Substitutions in a minibinder against peptidyl-prolyl cis-trans isomerase C

The site on bacterial peptidyl-prolyl cis-trans isomerase C mixes methionines, leucines and phenylalanines with basic side chains, serines and exposed backbone. A binder has to cover the nonpolar surface while compensating any polar group that it takes out of water. The structures and effects described here are predictions from a structural model, plausible but not verified by measurement.

Target sequence: MKASARHILVKDEELCKKIKQTIEFGADFAALAKKYSLCSSAERGGELGVFRKGMMVKEFDDVVFTLPTKILHGPVKSCFGFHLIEILHRENT

Starting binder sequence: SPEIETALRFLIDKLVAYLRQEGSKVDTDKVLRITSPRGALDILLAIRDDVPDPEIFNYLLSAFSNLVEDDEAEANQ

Modelled complex:
């Protein structure tokens, strides 16, 4: 089972919530990823490429393979901080 | 495999974000250039003192180790 996603990682939960709300009101996900995300994927608008189930961090993987595609999920907490996740494609959807 | 490469990039990004957040002296641009799971595992062990949070260290150790196993299994086919 394969999927592709994009995400934003920040350390602060309240910042994560504000970014989510801003996107939900029409802001561009990729622009906010470039501005705020702590990951090098920020340079690609948060895009991650294609991966198999079980390959990512557990909290991230559970969201990508169980929740609806094309909507914004999060904040999702992991030991690295707070993630916003959008599932772009999933093999079984 | 593209999927192992994607997972490796994801995990390396998390390591680099942690190192930068903590103000580590580790050359994070060098870490970002790692292209193999074995290389990622080796660097994690070499920089253990720069990853003192055991939750983060043990998670990355396990994740890179699993990718090494997957990568080596594919190479044997």
């Amino acid at each position: 089972m394969k999927a592709s996603a994009r995400h934003i990682l920040v350390k602060d939960e309240e910042l994560c919530k504000k970014i989510k709300q801003t996107i939900e009101f029409g802001a561009d996900f990729a622009a906010l990823a470039k501005k705020y995300s702590l990951c090098s994927s920020a340079e690609r608008g948060g895009e991650l490429g294609v991966f198999r189930k079980g390959m990512m961090v557990k909290e991230f993987d559970d969201v990508v393979f169980t929740l609806p595609t094309k909507i914004l999920h999060g904040p999702v907490k992991s030991c690295f901080g707070f993630h916003l996740i959008e599932i772009l494609h999933r093999e079984n959807t | 495999s593209p999927e192992i490469e994607t997972a490796l990039r994801f995990l390396i990004d998390k390591l680099v974000a942690y190192l930068r957040q903590e103000g580590s002296k580790v050359d994070t641009d060098k870490v970002l250039r790692i292209t193999s799971p074995r290389g990622a595992l080796d660097i994690l062990l070499a920089i253990r003192d720069d990853v003192p949070d055991p939750e983060i260290f043990n998670y990355l150790l396990s994740a890179f180790s699993n990718l090494v196993e997957d990568d080596e299994a594919e190479a044997n086919q």

The 77-residue binder meets the target through helices 1 and 4. Each mutant is made from, and compared with, the best design so far.

The first mutant carries K14→M in helix 1, where the lysine hydrogen-bonds to target H7 and lies against L9, C39 and F80. In the model, the substitution appears highly beneficial to binding, and it is kept. Methionine retains target L9 and F80, and binder D70 gains a salt bridge to target R52. This largely nonpolar patch probably accepts an uncharged side chain more readily, even at the cost of a hydrogen bond.

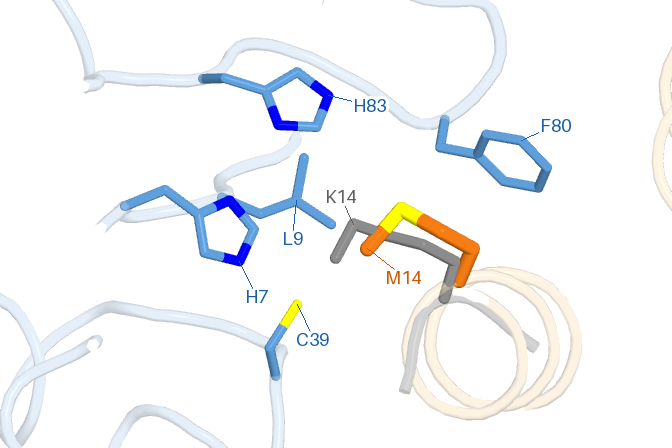
K14→M, with the old side chain in gray, the new one in orange, and target H7, L9, C39, F80 and H83 in blue. These views use one predicted model apiece and draw its polar contacts as dashes; only those that persist from model to model count as bonds in the text.

E3→K replaces a helix 1 glutamate that pairs with target K2 and touches V50, F51, R52 and M55. This charge reversal is predicted to weaken binding sharply, so E3 stays. The lysine loses target V50 and F51 and sits close to K2, suggesting that repulsion has replaced attraction. The salt bridge from binder E74 to target R52 also goes.

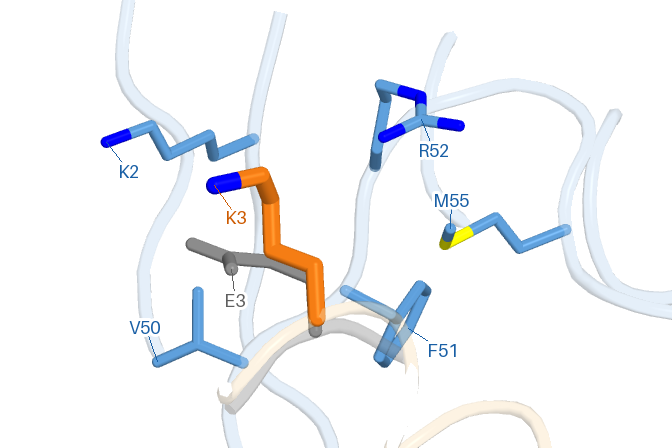
E3→K beside target K2, V50, F51, R52 and M55.

L11→F and Q21→H come together in helix 1, where L11 grazes target M55 and Q21 rests on target K11. In their presence, predicted binding appears enhanced, and both are carried forward. F11 reaches target M56 and V57, while H21 stays on target K11. The added nonpolar contact may help, but neither substitution can be credited alone.

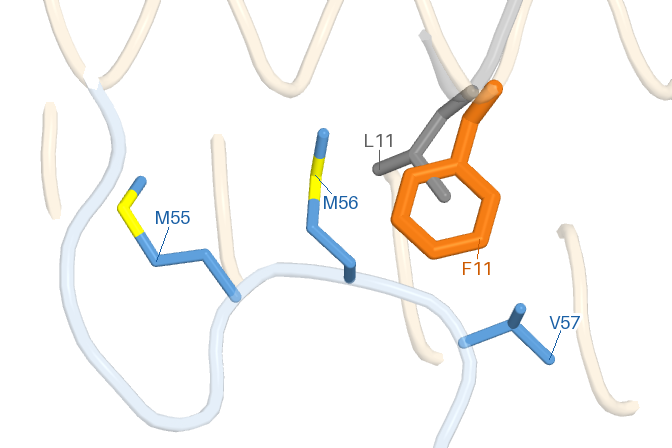
L11→F beside target M55, M56 and V57.

T6→I changes a helix 1 threonine that lies along the target strand from L48 to F51, hydrogen-bonding to the backbone of L48 and V50. If it is introduced, binding is expected to weaken, so T6 is retained. Isoleucine still touches much of the strand but has no hydroxyl, and the missing hydrogen bonds are the likely cost.

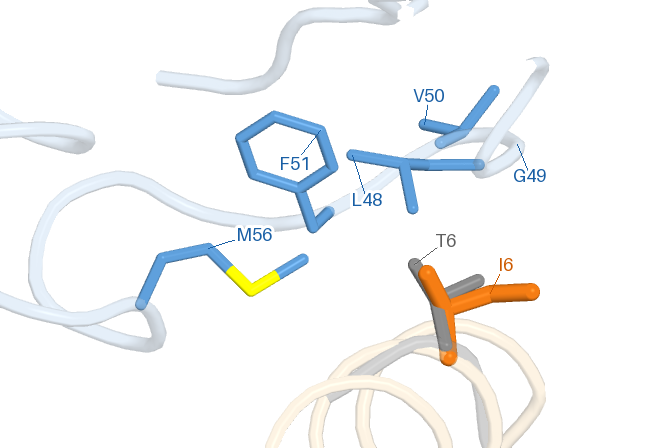
T6→I beside target L48, G49, V50 and F51.

L67→I alters a helix 4 leucine that only brushes target M55. This variant shows essentially no change in computed affinity and is not adopted. Isoleucine makes no lasting contact with the target, and there was apparently little to lose.

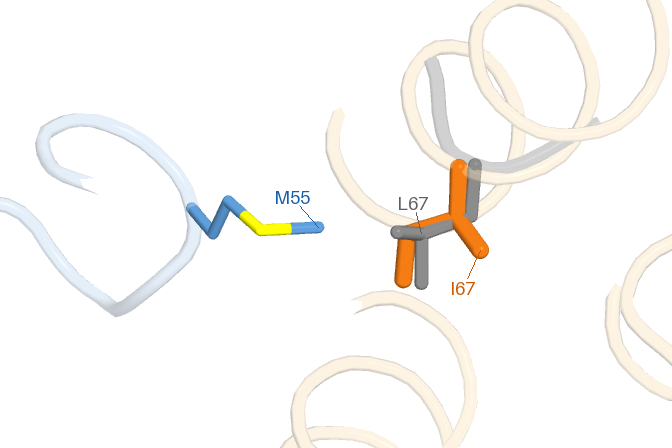
L67→I near target M55.

D71→A removes a helix 4 carboxylate that has no regular partner on the target. It appears inconsequential for predicted binding, and D71 stays. Alanine finds no partner either, as befits a position outside the interface.

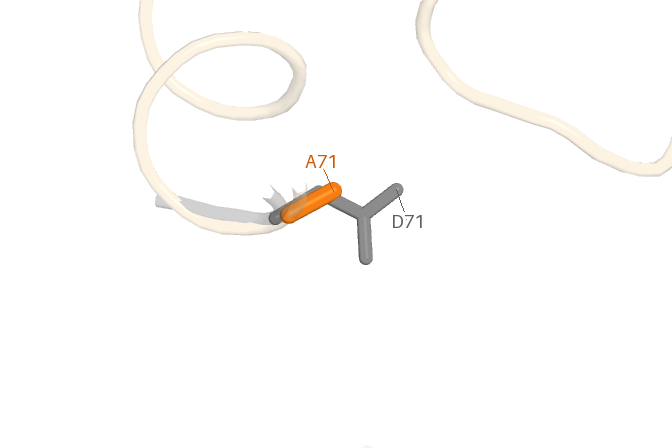
D71→A, with no target residue close enough to be drawn.

F10→V shortens a helix 1 side chain set among target H7, L48, M56, V57 and F60. Removing this ring from the binder greatly weakens modelled binding, and the mutant is dropped. Valine reaches only target L48 and M56, and binder M14 loses target L9. The smaller side chain probably leaves a hydrophobic hollow underfilled.

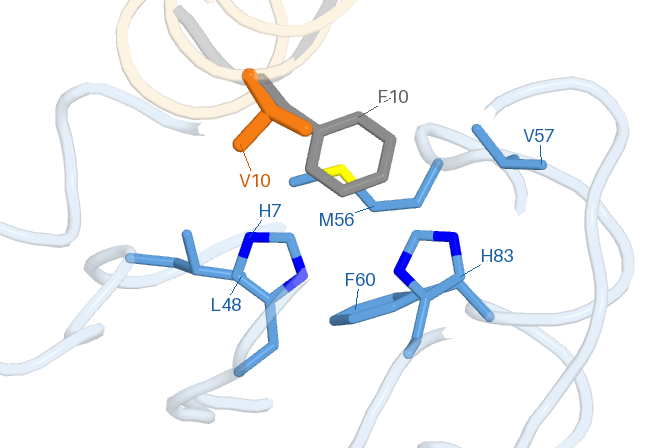
F10→V among target H7, L48, M56, V57 and F60.

H21→W enlarges the helix 1 residue resting on target K11. With tryptophan present, predicted binding appears unaffected, and histidine stays. The larger ring meets the same lysine and nothing new, which may be why it offers no advantage.

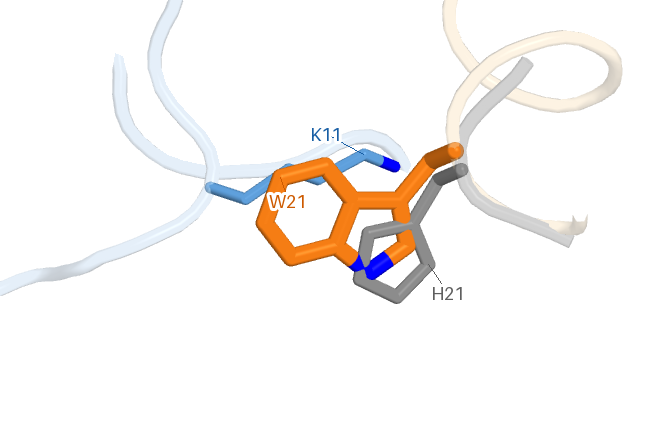
H21→W beside target K11.

E3→W puts an aromatic ring in place of the glutamate paired with target K2. If it is introduced, binding is expected to weaken greatly, and it is set aside. Tryptophan touches target K2, F51, R52 and M55, but loses V50 and the salt bridge. Taken with the lysine mutant, this suggests that the negative charge matters and that bulk cannot replace it.

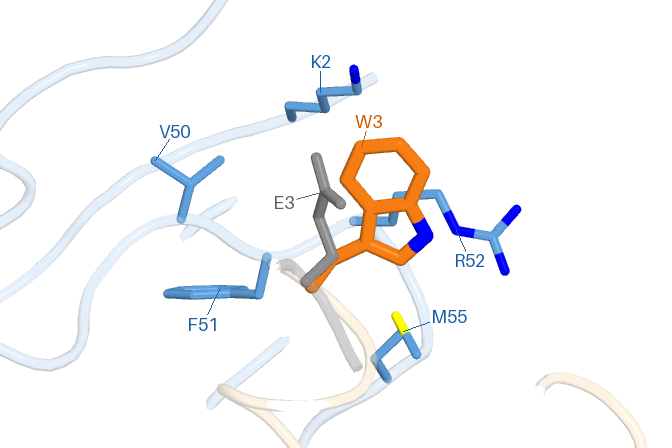
E3→W beside target K2, V50, F51, R52 and M55.

A7→W replaces a helix 1 alanine that sits against target M55. The variant shows a large loss in computed affinity, so A7 remains. Tryptophan still meets M55, but binder E3 loses target V50, F51 and M55. The ring probably crowds this end of the helix away from the target.

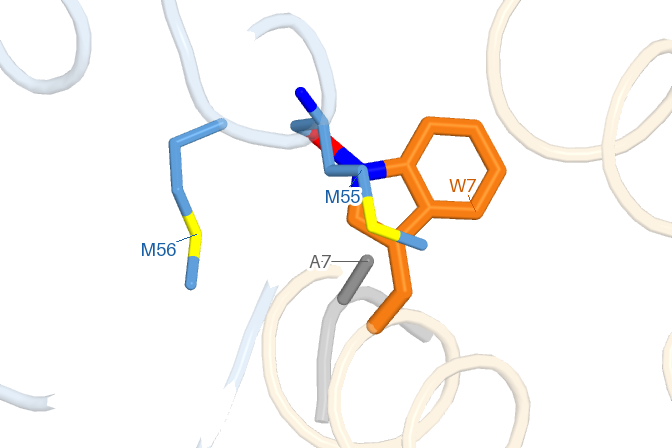
A7→W beside target M55 and M56.

The next mutant combines M14→R and E55→D. The methionine contacts target L9 and F80, and the glutamate, in helix 4, contacts target C79. The pair appears strongly detrimental to predicted binding and is discarded. R14 keeps both contacts and hydrogen-bonds to the backbone of target L38, but D55 hardly reaches C79, and binder F10 loses target H7 and F60. A penalty for charge at position 14 would fit the lysine result, though the shorter acid may also contribute.

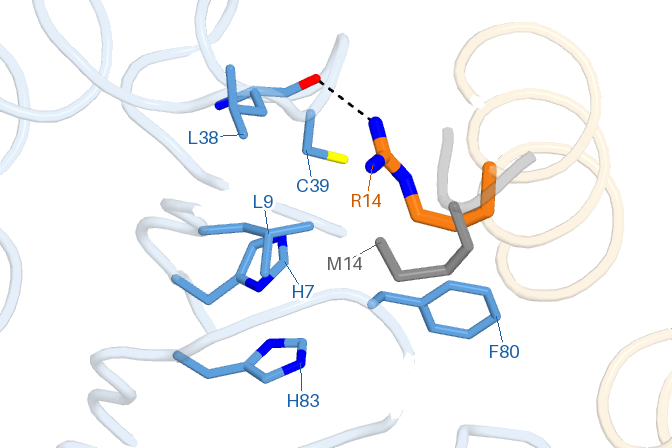
M14→R among target H7, L9, L38, C39 and F80.

D70→R replaces the helix 4 aspartate that forms a salt bridge with target R52. This reversal of charge in the binder is predicted to weaken binding severely, and D70 stays. Arginine lies against target M55 instead. The likely cause is the lost ion pair, with a positive charge now near a basic part of the target.

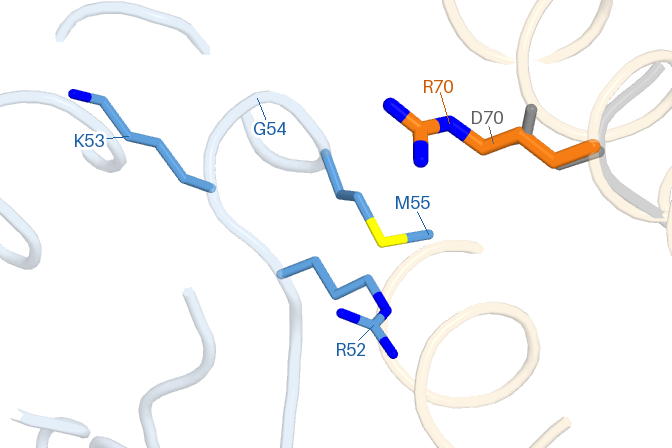
D70→R near target R52, K53, G54 and M55.

F11→N exchanges the ring lying on target M56 and V57 for a small amide. In its presence, modelled binding appears enhanced, and this becomes the best design so far. Asparagine hydrogen-bonds to the backbone of target M55. Binder Y59 gains contact with target M56 and moves its backbone hydrogen bond from target K58 to V57. A compact polar residue may suit this loop's exposed backbone while leaving room for Y59.

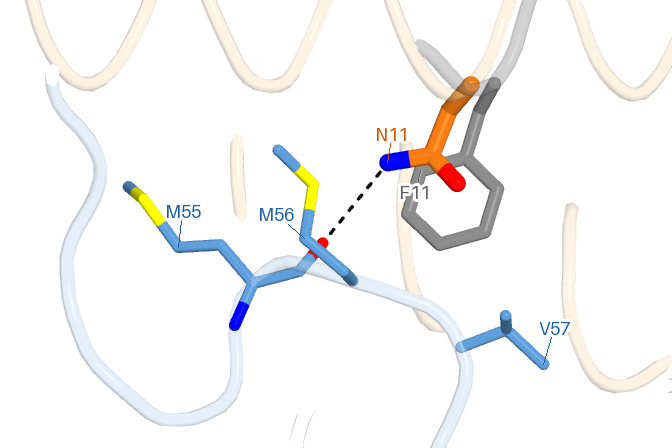
F11→N beside target M55, M56 and V57.

R9→H changes a helix 1 arginine in marginal contact with target S40. If it is introduced, binding is expected to stay about the same, and R9 is retained. Histidine has no persistent contact with the target, so this position seems peripheral.

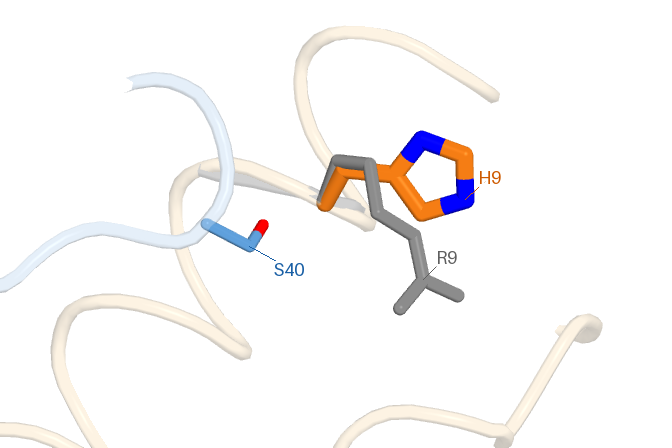
R9→H near target S40.

F10→Y is paired with I56→V. The phenylalanine touches target H7, L48, M56, V57 and F60, while the isoleucine, in helix 4, touches target C79 and F80. The variant shows little change in computed affinity and is not adopted. Valine keeps both contacts, tyrosine keeps only target L48 and M56, and binder D13 loses its hydrogen bonds to target S40. Valine at position 10 kept the same partners and fared far worse, so contacts alone do not explain this result. Aromatic bulk may be what counts.

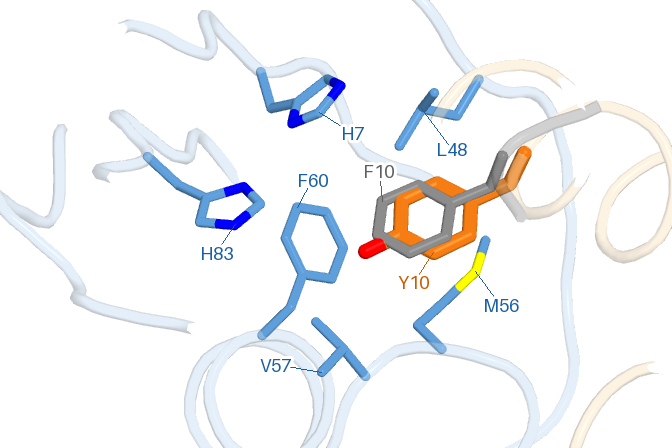
F10→Y among target H7, L48, M56, V57 and F60.

Y59→V trims a helix 4 tyrosine that touches target M56, V57 and F80 and hydrogen-bonds to the V57 backbone. It appears inconsequential for binding in the model, and Y59 stays. Valine retains only F80, and the contacts do not explain why the losses cost so little.

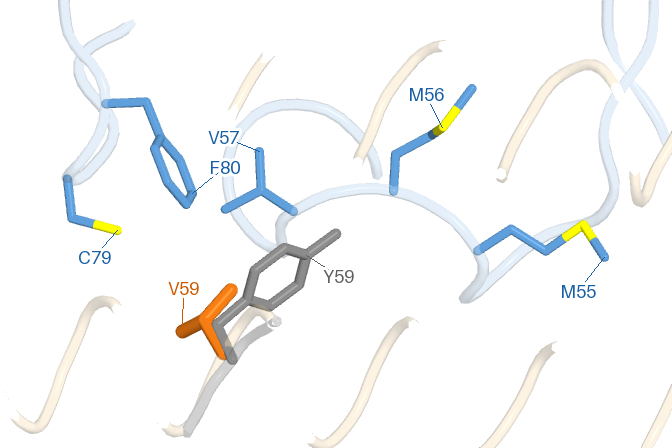
Y59→V near target M56, V57, C79 and F80.

N11→Y replaces the asparagine bonded to the backbone of target M55. This aromatic substitution is predicted to weaken binding and is not kept. Tyrosine lies on target M55 and M56 and hydrogen-bonds to the backbone from M55 to V57, while binder Y59 loses target M56 and shifts its hydrogen bond back to target K58. As with phenylalanine, a ring may fit this loop less comfortably than asparagine. The Y59 shift is a doubtful explanation, since valine is tolerated there.

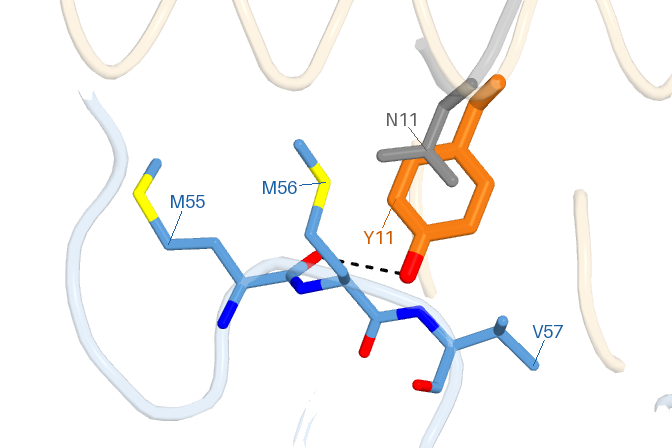
N11→Y beside target M55, M56 and V57.

The best design overall differs from the start by L11→N, K14→M and Q21→H. It is predicted to bind far better than the start, and its interface is modelled with confidence.

Final binder sequence: SPEIETALRFNIDMLVAYLRHEGSKVDTDKVLRITSPRGALDILLAIRDDVPDPEIFNYLLSAFSNLVEDDEAEANQ

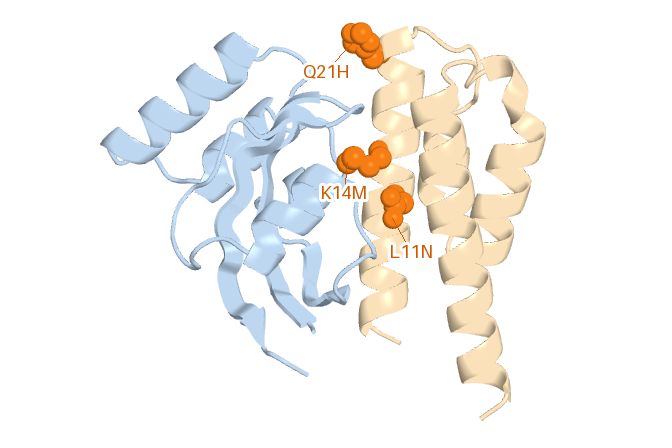
The final complex, with the target in pale blue, the binder in pale orange, and side chains that differ from the start as orange spheres.

The predictions favor a binder whose helix 1 carries most of the interface. They call for an acid at position 3 facing target K2, a threonine at 6 bonding to the strand backbone, and a small residue at 7 against target M55. Further along, they favor an aromatic ring at 10, a compact hydrogen-bonding residue such as asparagine at 11, and an uncharged methionine at 14 against target L9 and F80. On helix 4, an acid at 70 is preferred opposite target R52, while binder I56, Y59 and L60 cover target F80.

Binder positions 9, 21, 59, 67 and 71 tolerate the substitutions tried. The predictions argue against positive charge at 3, 70 and probably 14, large rings at 3, 7 or 11, loss of the hydroxyl at 6, and a small side chain at 10.